Mutating a nanobody against an Elusimicrobiota response regulatory domain

The target is a response regulatory domain-containing protein from Elusimicrobiota.

Target sequence: MKKRILIVEDEASIIDLLTLVLTREGYEVFSCQTGRDAIATIKKVHPHLVILDVMLPGLDGASIVKIMSEDETLSSIPVIITSALVESEKLFSTHPQVKAFCSKPFVLTDFVAKAKQALGD

Starting nanobody, numbered sequentially along the chain: EVQLQASGGGLVQAGGSLRLSCAASGRTSDISVMAWFRQAPGKEREFVTAILWSSDYTSYTDSVKGRFTISRDNAKNTVYLEMNSLKPEDTAVYYCATIIRDRDDNVIIRGPGDYWGQGTQVTVSS

Computed backbone of the complex, before any changes:
């Protein structure tokens, strides 16, 4: 059974880049381009990992993580945070659901390794 | 539907160079990334390099950094892989790949099917 990864990212080219490499690793990959739709999409997909951009239209990544942590059905889903702003890592440093922080621009091989680690692979 | 055609492989001595090309045709307007993967005998396909269609972003696997260069020609819907200082461990079938997905505004996008060209064989003799 393939593990499911949800990418919440507003930039389509980044979604496609990550989808290409993660699909090759044997994961089923889904995406969502707004923060507004993120929680509903997580509930619909039931992902094993959420990759979450900090700066999203509608609802920001910090707010999304907070909502996930307060919902018992979502609080166990590991999250990897992505951001162009390195200083935003502090927002998530004590959050147990956040398993890694990946700054943009990505080193794809490092990103894939962190995703595998978050999934216990 | 998109079609990818990889070409330019061959036999080369260690330390030599090759240039691969991958031309895309069909529904190319939705291409946002192109990548090269390779598969050595008895191994799974592995990521080599990728380039975004509209930016300067490129990424390389560690074993090819400094030796391989990916580039693109958007007018021809083509990407190139310049391979220098080739080593026997670079021997593989090289595949180009892209992602084509349905356009959805702010909705769930199930991962699109991978599109792969036919591979081109690169053989590096010692």
């Amino acid at each position: 059974m393939k593990k499911r990864i949800l990418i919440v990212e507003d930039e389509a080219s980044i979604i496609d880049l990550l989808t290409l490499v993660l699909t090759r690793e044997g994961y089923e990959v889904f995406s969502c381009q707004t923060g507004r739709d993120a929680i509903a999409t997580i509930k619909k997909v039931h992902p094993h990992l959420v990759i979450l951009d900090v700066m999203l239209p509608g609802l920001d990544g910090a707010s999304i993580v907070k909502i996930m942590s307060e919902d018992e059905t979502l609080s166990s889903i590991p999250v990897i945070i992505t951001s162009a702003l390195v200083e935003s890592e502090k927002l998530f440093s004590t959050h147990p659901q956040v398993k890694a922080f990946c700054s943009k621009p990505f080193v794809l091989t490092d990103f894939v390794a962190k995703a595998k680690q978050a999934l216990g692979d | 539907e998109v079609q990818l055609q990889a070409s330019g492989g061959g036999l080369v001595q260690a330390g030599g160079s090759l240039r691969l090309s991958c031309a895309a045709s069909g529904r190319t307007s939705d291409i946002s990334v192109m990548a090269w993967f390779r598969q050595a005998p008895g191994k799974e396909r592995e990521f080599v390099t990728a380039i975004l269609w509209s930016s300067d972003y490129t990424s390389y696997t560690d074993s090819v950094k400094g030796r391989f260069t990916i580039s693109r020609d958007n007018a021809k819907n083509t990407v190139y892989l310049e391979m220098n200082s080739l080593k026997p461990e670079d021997t593989a079938v090289y595949y180009c790949a892209t992602i084509i997905r349905d356009r959805d505004d702010n909705v769930i996008i199930r991962g699109p099917g991978d599109y792969w060209g036919q591979g081109t064989q690169v053989t590096v003799s010692s």

All structures here are computed rather than measured, and every effect on binding is a prediction drawn from how a model rates the interface.

The first step, Tyr57Thr in the nanobody's CDR2, is predicted to be very damaging. Tyr57 lies against the target's Leu17, Pro105 and Phe106 and hydrogen bonds to the Phe106 backbone. With threonine, the model cannot place the nanobody reliably. The short side chain probably can neither cover this nonpolar patch nor reach the backbone, and the starting design remains the running best.

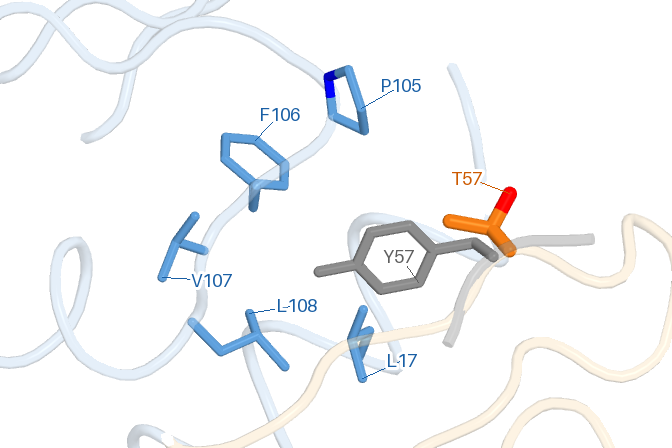
Tyr57Thr near the target's Leu17, Pro105 and Phe106, with the old side chain in gray, the new one in orange and target residues in blue. Dashes in these pictures mark polar contacts in a single prediction; a bond that most other predictions lack is treated as absent in the text.

Leu52Ser, also in CDR2, underperforms in silico and is dropped. Leucine rests on Ser13 and Leu17 in a target helix, whereas serine only grazes them. The nanobody's Tyr57 picks up a contact with the target's Ile14, but this apparently does not replace the lost nonpolar cover.

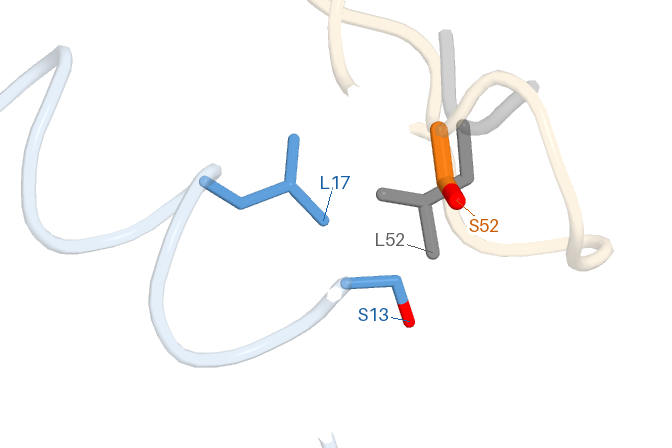
Ser13 and Leu17 of the target beside Leu52Ser.

Ser32Lys in CDR1 is computed to be strongly unfavorable. Ser32 sits against the target's Ser13 and Asp16 and hydrogen bonds to the aspartate. Lysine might seem a natural partner for an acid, yet the variant has no dependable modelled pose. The site may be too tight for a long side chain, whatever its charge, and serine stays.

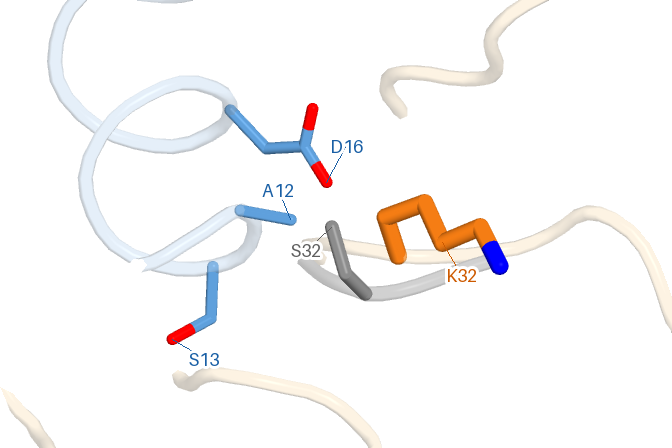
Ser32Lys with the target's Ala12, Ser13 and Asp16.

Leu52Ile is predicted to be tolerated, with essentially no change. Isoleucine meets the target's Ser13 and Leu17 just as leucine does. Together with the serine result, this suggests that the position needs nonpolar bulk but is relaxed about branching. With nothing gained, the running best keeps leucine.

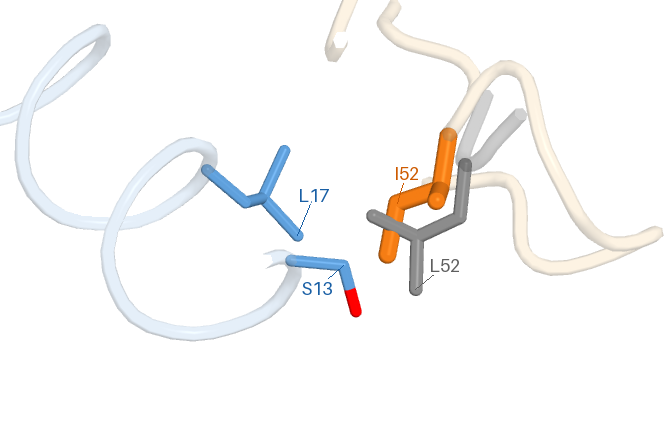
Leu52Ile next to the target's Ser13 and Leu17.

With Ser59Ala in CDR2, the nanobody is less likely to bind, by the model. Ser59 touches the target's Leu108, and removing its hydroxyl leaves the pose uncertain. The hydroxyl may serve a polar role here, although the starting contact alone does not explain the loss. The mutation is set aside.

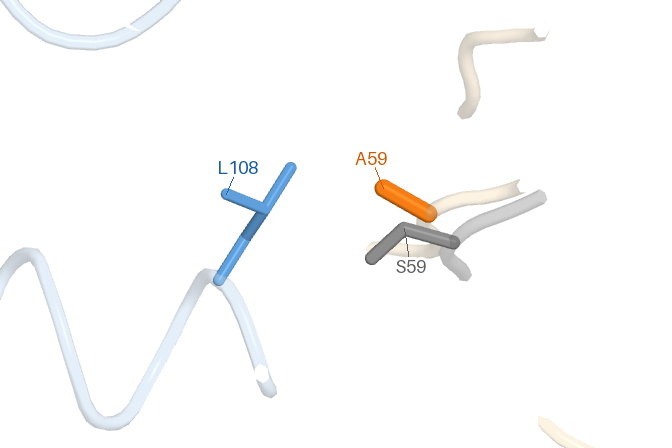
Ser59Ala and the target's Leu108.

Gly111Pro in CDR3 is predicted to be advantageous. Glycine makes no consistent contact with the target, and proline merely brushes Glu28. The notable changes lie elsewhere in the loop: the nanobody's Arg103 forms a salt bridge with the target's Asp16, its Val107 settles against Asp37, and its Asp114 pairs with Arg24. Proline restricts the backbone where glycine leaves it flexible, so it plausibly holds CDR3 in a shape that suits this surface. This variant becomes the running best.

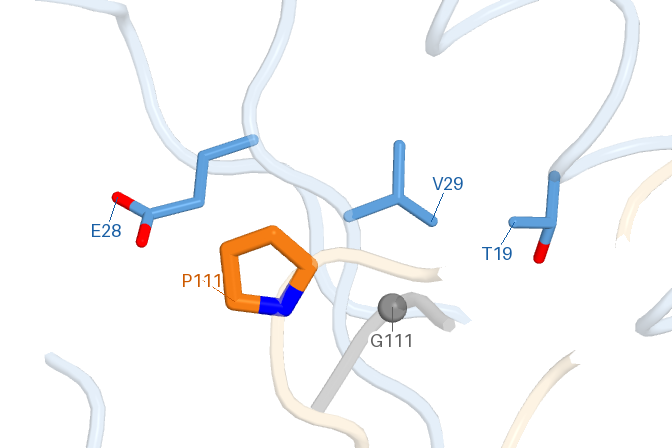
Gly111Pro near Thr19, Glu28 and Val29 of the target.

The next step, Ile108Thr in CDR3, outperforms the running best in silico. Isoleucine makes only glancing contact with Phe30 and Ser31 on a target strand. Threonine hydrogen bonds to Ser31, and the backbones of the two residues also bond to each other. It keeps isoleucine's branching next to the backbone, a shape that favors extended chains, while adding a hydroxyl that seems well suited to this polar spot. Thr108 is carried forward along with Pro111.

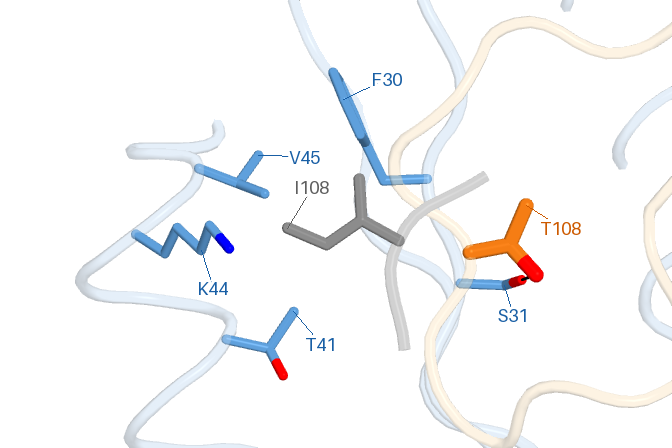
Ile108Thr with the target's Phe30, Ser31, Thr41, Lys44 and Val45.

Ser32Phe is predicted to be very harmful. In the running best, Ser32 still hydrogen bonds to the target's Asp16. A phenyl ring cannot make that bond, and the model finds no convincing arrangement for the complex. Lysine and phenylalanine differ in chemistry but are both much larger than serine, which supports the idea that space is limited. Serine is retained.

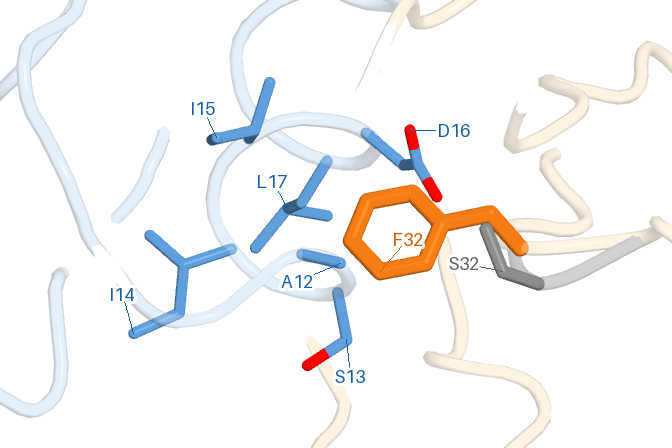
Ser32Phe, laid onto the earlier design's pose, by the target's Ala12 through Leu17.

Arg101Trp in CDR3 underperforms by a wide margin in silico. Arginine lies on the target's Ile15 and forms a salt bridge with Asp16. Tryptophan spreads across Ile15, Thr19, Val29, Phe30 and Ser31 and hydrogen bonds to Asp16. Nearby, the nanobody's Thr108 gains a hydrogen bond to the Ser31 backbone and Pro111 presses on Glu28, while its Ile109 leaves Phe30. The broader contact apparently cannot make up for the missing charge, and the bulky ring may also strain the loop. The running best is unchanged.

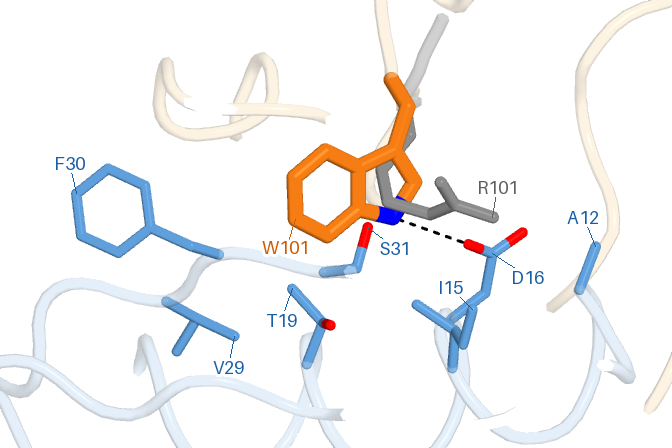
Arg101Trp among the target's Ile15, Asp16, Thr19, Val29, Phe30 and Ser31.

Ile99Phe, also in CDR3, is computed to be highly unfavorable and is discarded. Both side chains lie on Asp16, Thr19 and Leu20 of the target helix. The nanobody's Arg101 gains packing against Asp16, but its Thr108 loses a hydrogen bond to Ser31. The larger ring may disturb the loop, though these small shifts do not fully account for so large a drop.

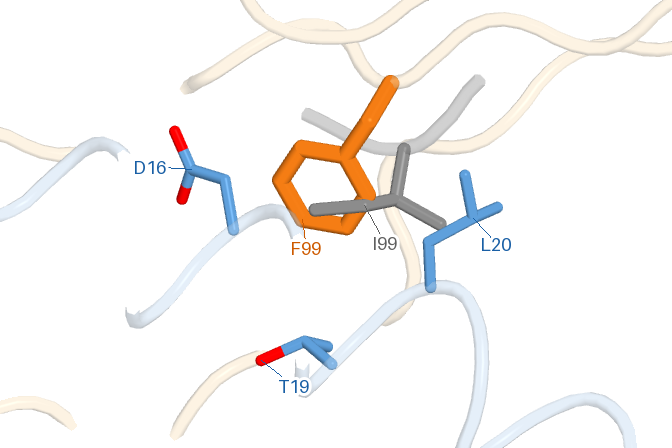
Ile99Phe against the target's Asp16, Thr19 and Leu20.

Arg101Asn makes binding less likely, by the model. Asparagine offers the target's Asp16 a neutral hydrogen bond in place of the salt bridge and no longer reaches Ile15. The nanobody's Arg103 now touches Ala12 and bonds to its backbone, while Ile109 again loses Phe30. Both replacements at position 101 hydrogen bond to Asp16 and still fall short, suggesting that the positive charge matters. Arginine stays.

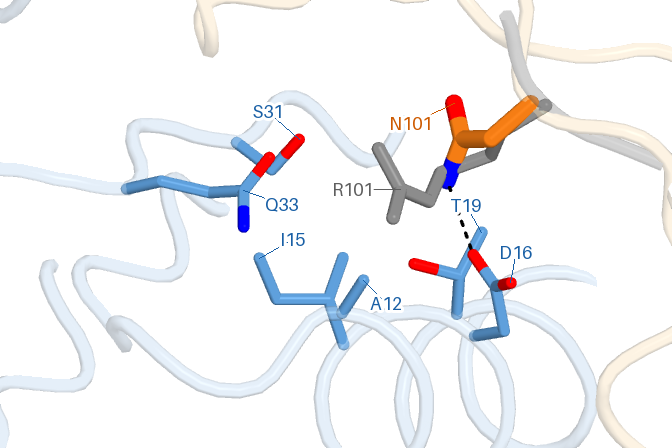
Arg101Asn near Ala12, Ile15 and Asp16 of the target.

Thr98Tyr, at the base of CDR3, is predicted to be severely damaging. Threonine only skims the target's Leu20 and Arg24, so a larger residue might appear to have room. With tyrosine, however, no trustworthy pose emerges. The ring may crowd the interface or upset the loop's footing, and the mutation is not kept.

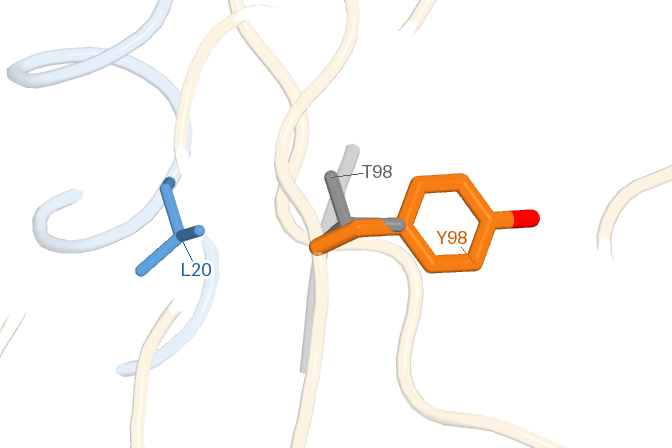
Thr98Tyr, laid onto the earlier design's pose, with the target's Leu20.

Ile99Glu falls far below the running best in silico. Glutamate keeps contact with the target's Thr19 and Leu20, gives up Asp16, and adds a hydrogen bond to Thr23 and a salt bridge with Arg24. These polar partners probably do not repay the loss of isoleucine's fit or the cost of putting a charge against Leu20. Isoleucine remains.

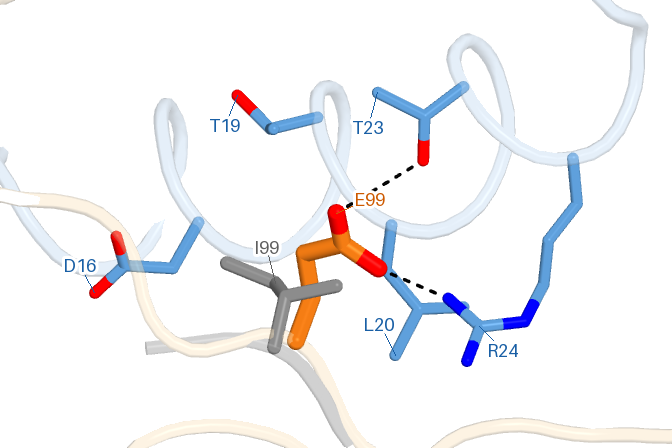
Ile99Glu beside the target's Asp16, Thr19, Leu20, Thr23 and Arg24.

Ile99Leu is predicted to be very harmful and is left behind. Leucine touches the same target residues as isoleucine: Asp16, Thr19 and Leu20. The nanobody's Pro111 gains packing on Glu28, but Ala35 loses Leu20 and Arg101 loses Ile15. Since aromatic, acidic and even isomeric replacements all fare badly, position 99 seems to depend on isoleucine's exact shape, perhaps to position its neighbors. Swapping these two isomers is predicted to be harmless at position 52, so how conservative a mutation is depends on its site.

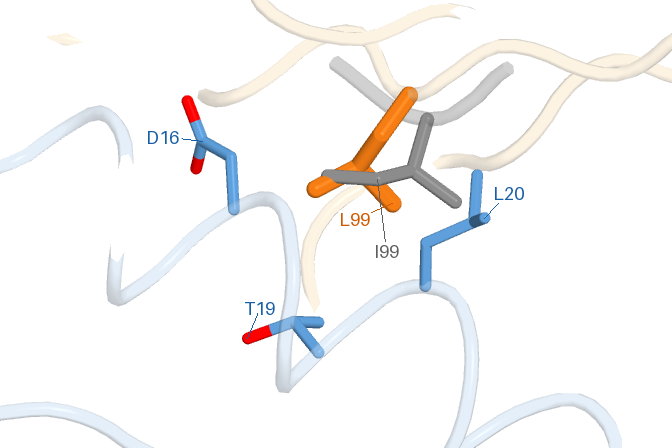
Ile99Leu with Asp16, Thr19 and Leu20 of the target.

Asp114Leu in CDR3 is computed to be favorable. Aspartate forms a salt bridge with the target's Arg24, whereas leucine nestles against Leu20, Thr23 and Arg24. The nanobody's framework Arg45 gains a backbone hydrogen bond with Arg24, and Pro111 now rests on Glu28 and Phe30 as Ile109 leaves Phe30. A surface salt bridge competes with water and often contributes little, so covering the nonpolar parts of this helix is plausibly worth more. Leu114 joins the running best.

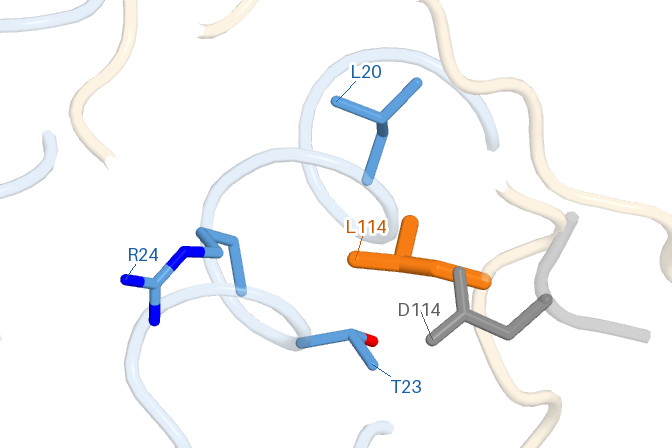
Asp114Leu by the target's Leu20, Thr23 and Arg24.

The best design overall combines Ile108Thr, Gly111Pro and Asp114Leu, all in CDR3. By the model, it is far more likely to bind than the starting nanobody, and its interface is predicted with confidence.

Final nanobody: EVQLQASGGGLVQAGGSLRLSCAASGRTSDISVMAWFRQAPGKEREFVTAILWSSDYTSYTDSVKGRFTISRDNAKNTVYLEMNSLKPEDTAVYYCATIIRDRDDNVTIRPPGLYWGQGTQVTVSS

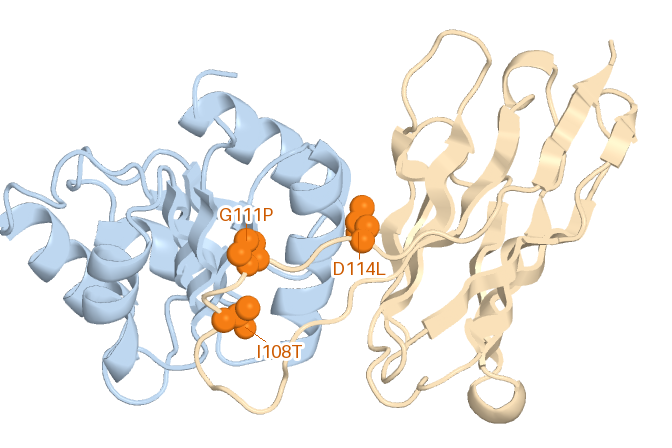
The whole final complex, with the target in pale blue, the nanobody in pale orange and the side chains that differ from the start as orange spheres.

The predictions favor a binder that covers the target helix from Ala12 to Arg24 with well-fitted nonpolar side chains: leucine or isoleucine at position 52 over Leu17, isoleucine specifically at 99 over Thr19 and Leu20, and leucine at 114 over Leu20, Thr23 and Arg24. The nanobody's Val33, Ala35, Phe37, Phe47 and Trp116 also line this helix, though they are untested. The target's Asp16 is best met by a small hydrogen-bonding serine at 32 and a positive arginine at 101, with Arg103 adding a further salt bridge.

To one side, the model prefers Tyr57 reaching the target's Pro105 and Phe106, and Ser59, which in the final design hydrogen bonds to the backbone of the target's Leu108. To the other, it prefers threonine at 108 pairing with the target's Ser31, and proline at 111, which probably steadies CDR3 over Glu28 and Phe30.

The predictions argue against adding bulk at nanobody positions 32 and 98, trimming 52, 57 or 59, removing the charge at 101, and reshaping 99. Extra contacts or a new salt bridge are not enough on their own, since the model appears to reward them only when the side chain also fits its site.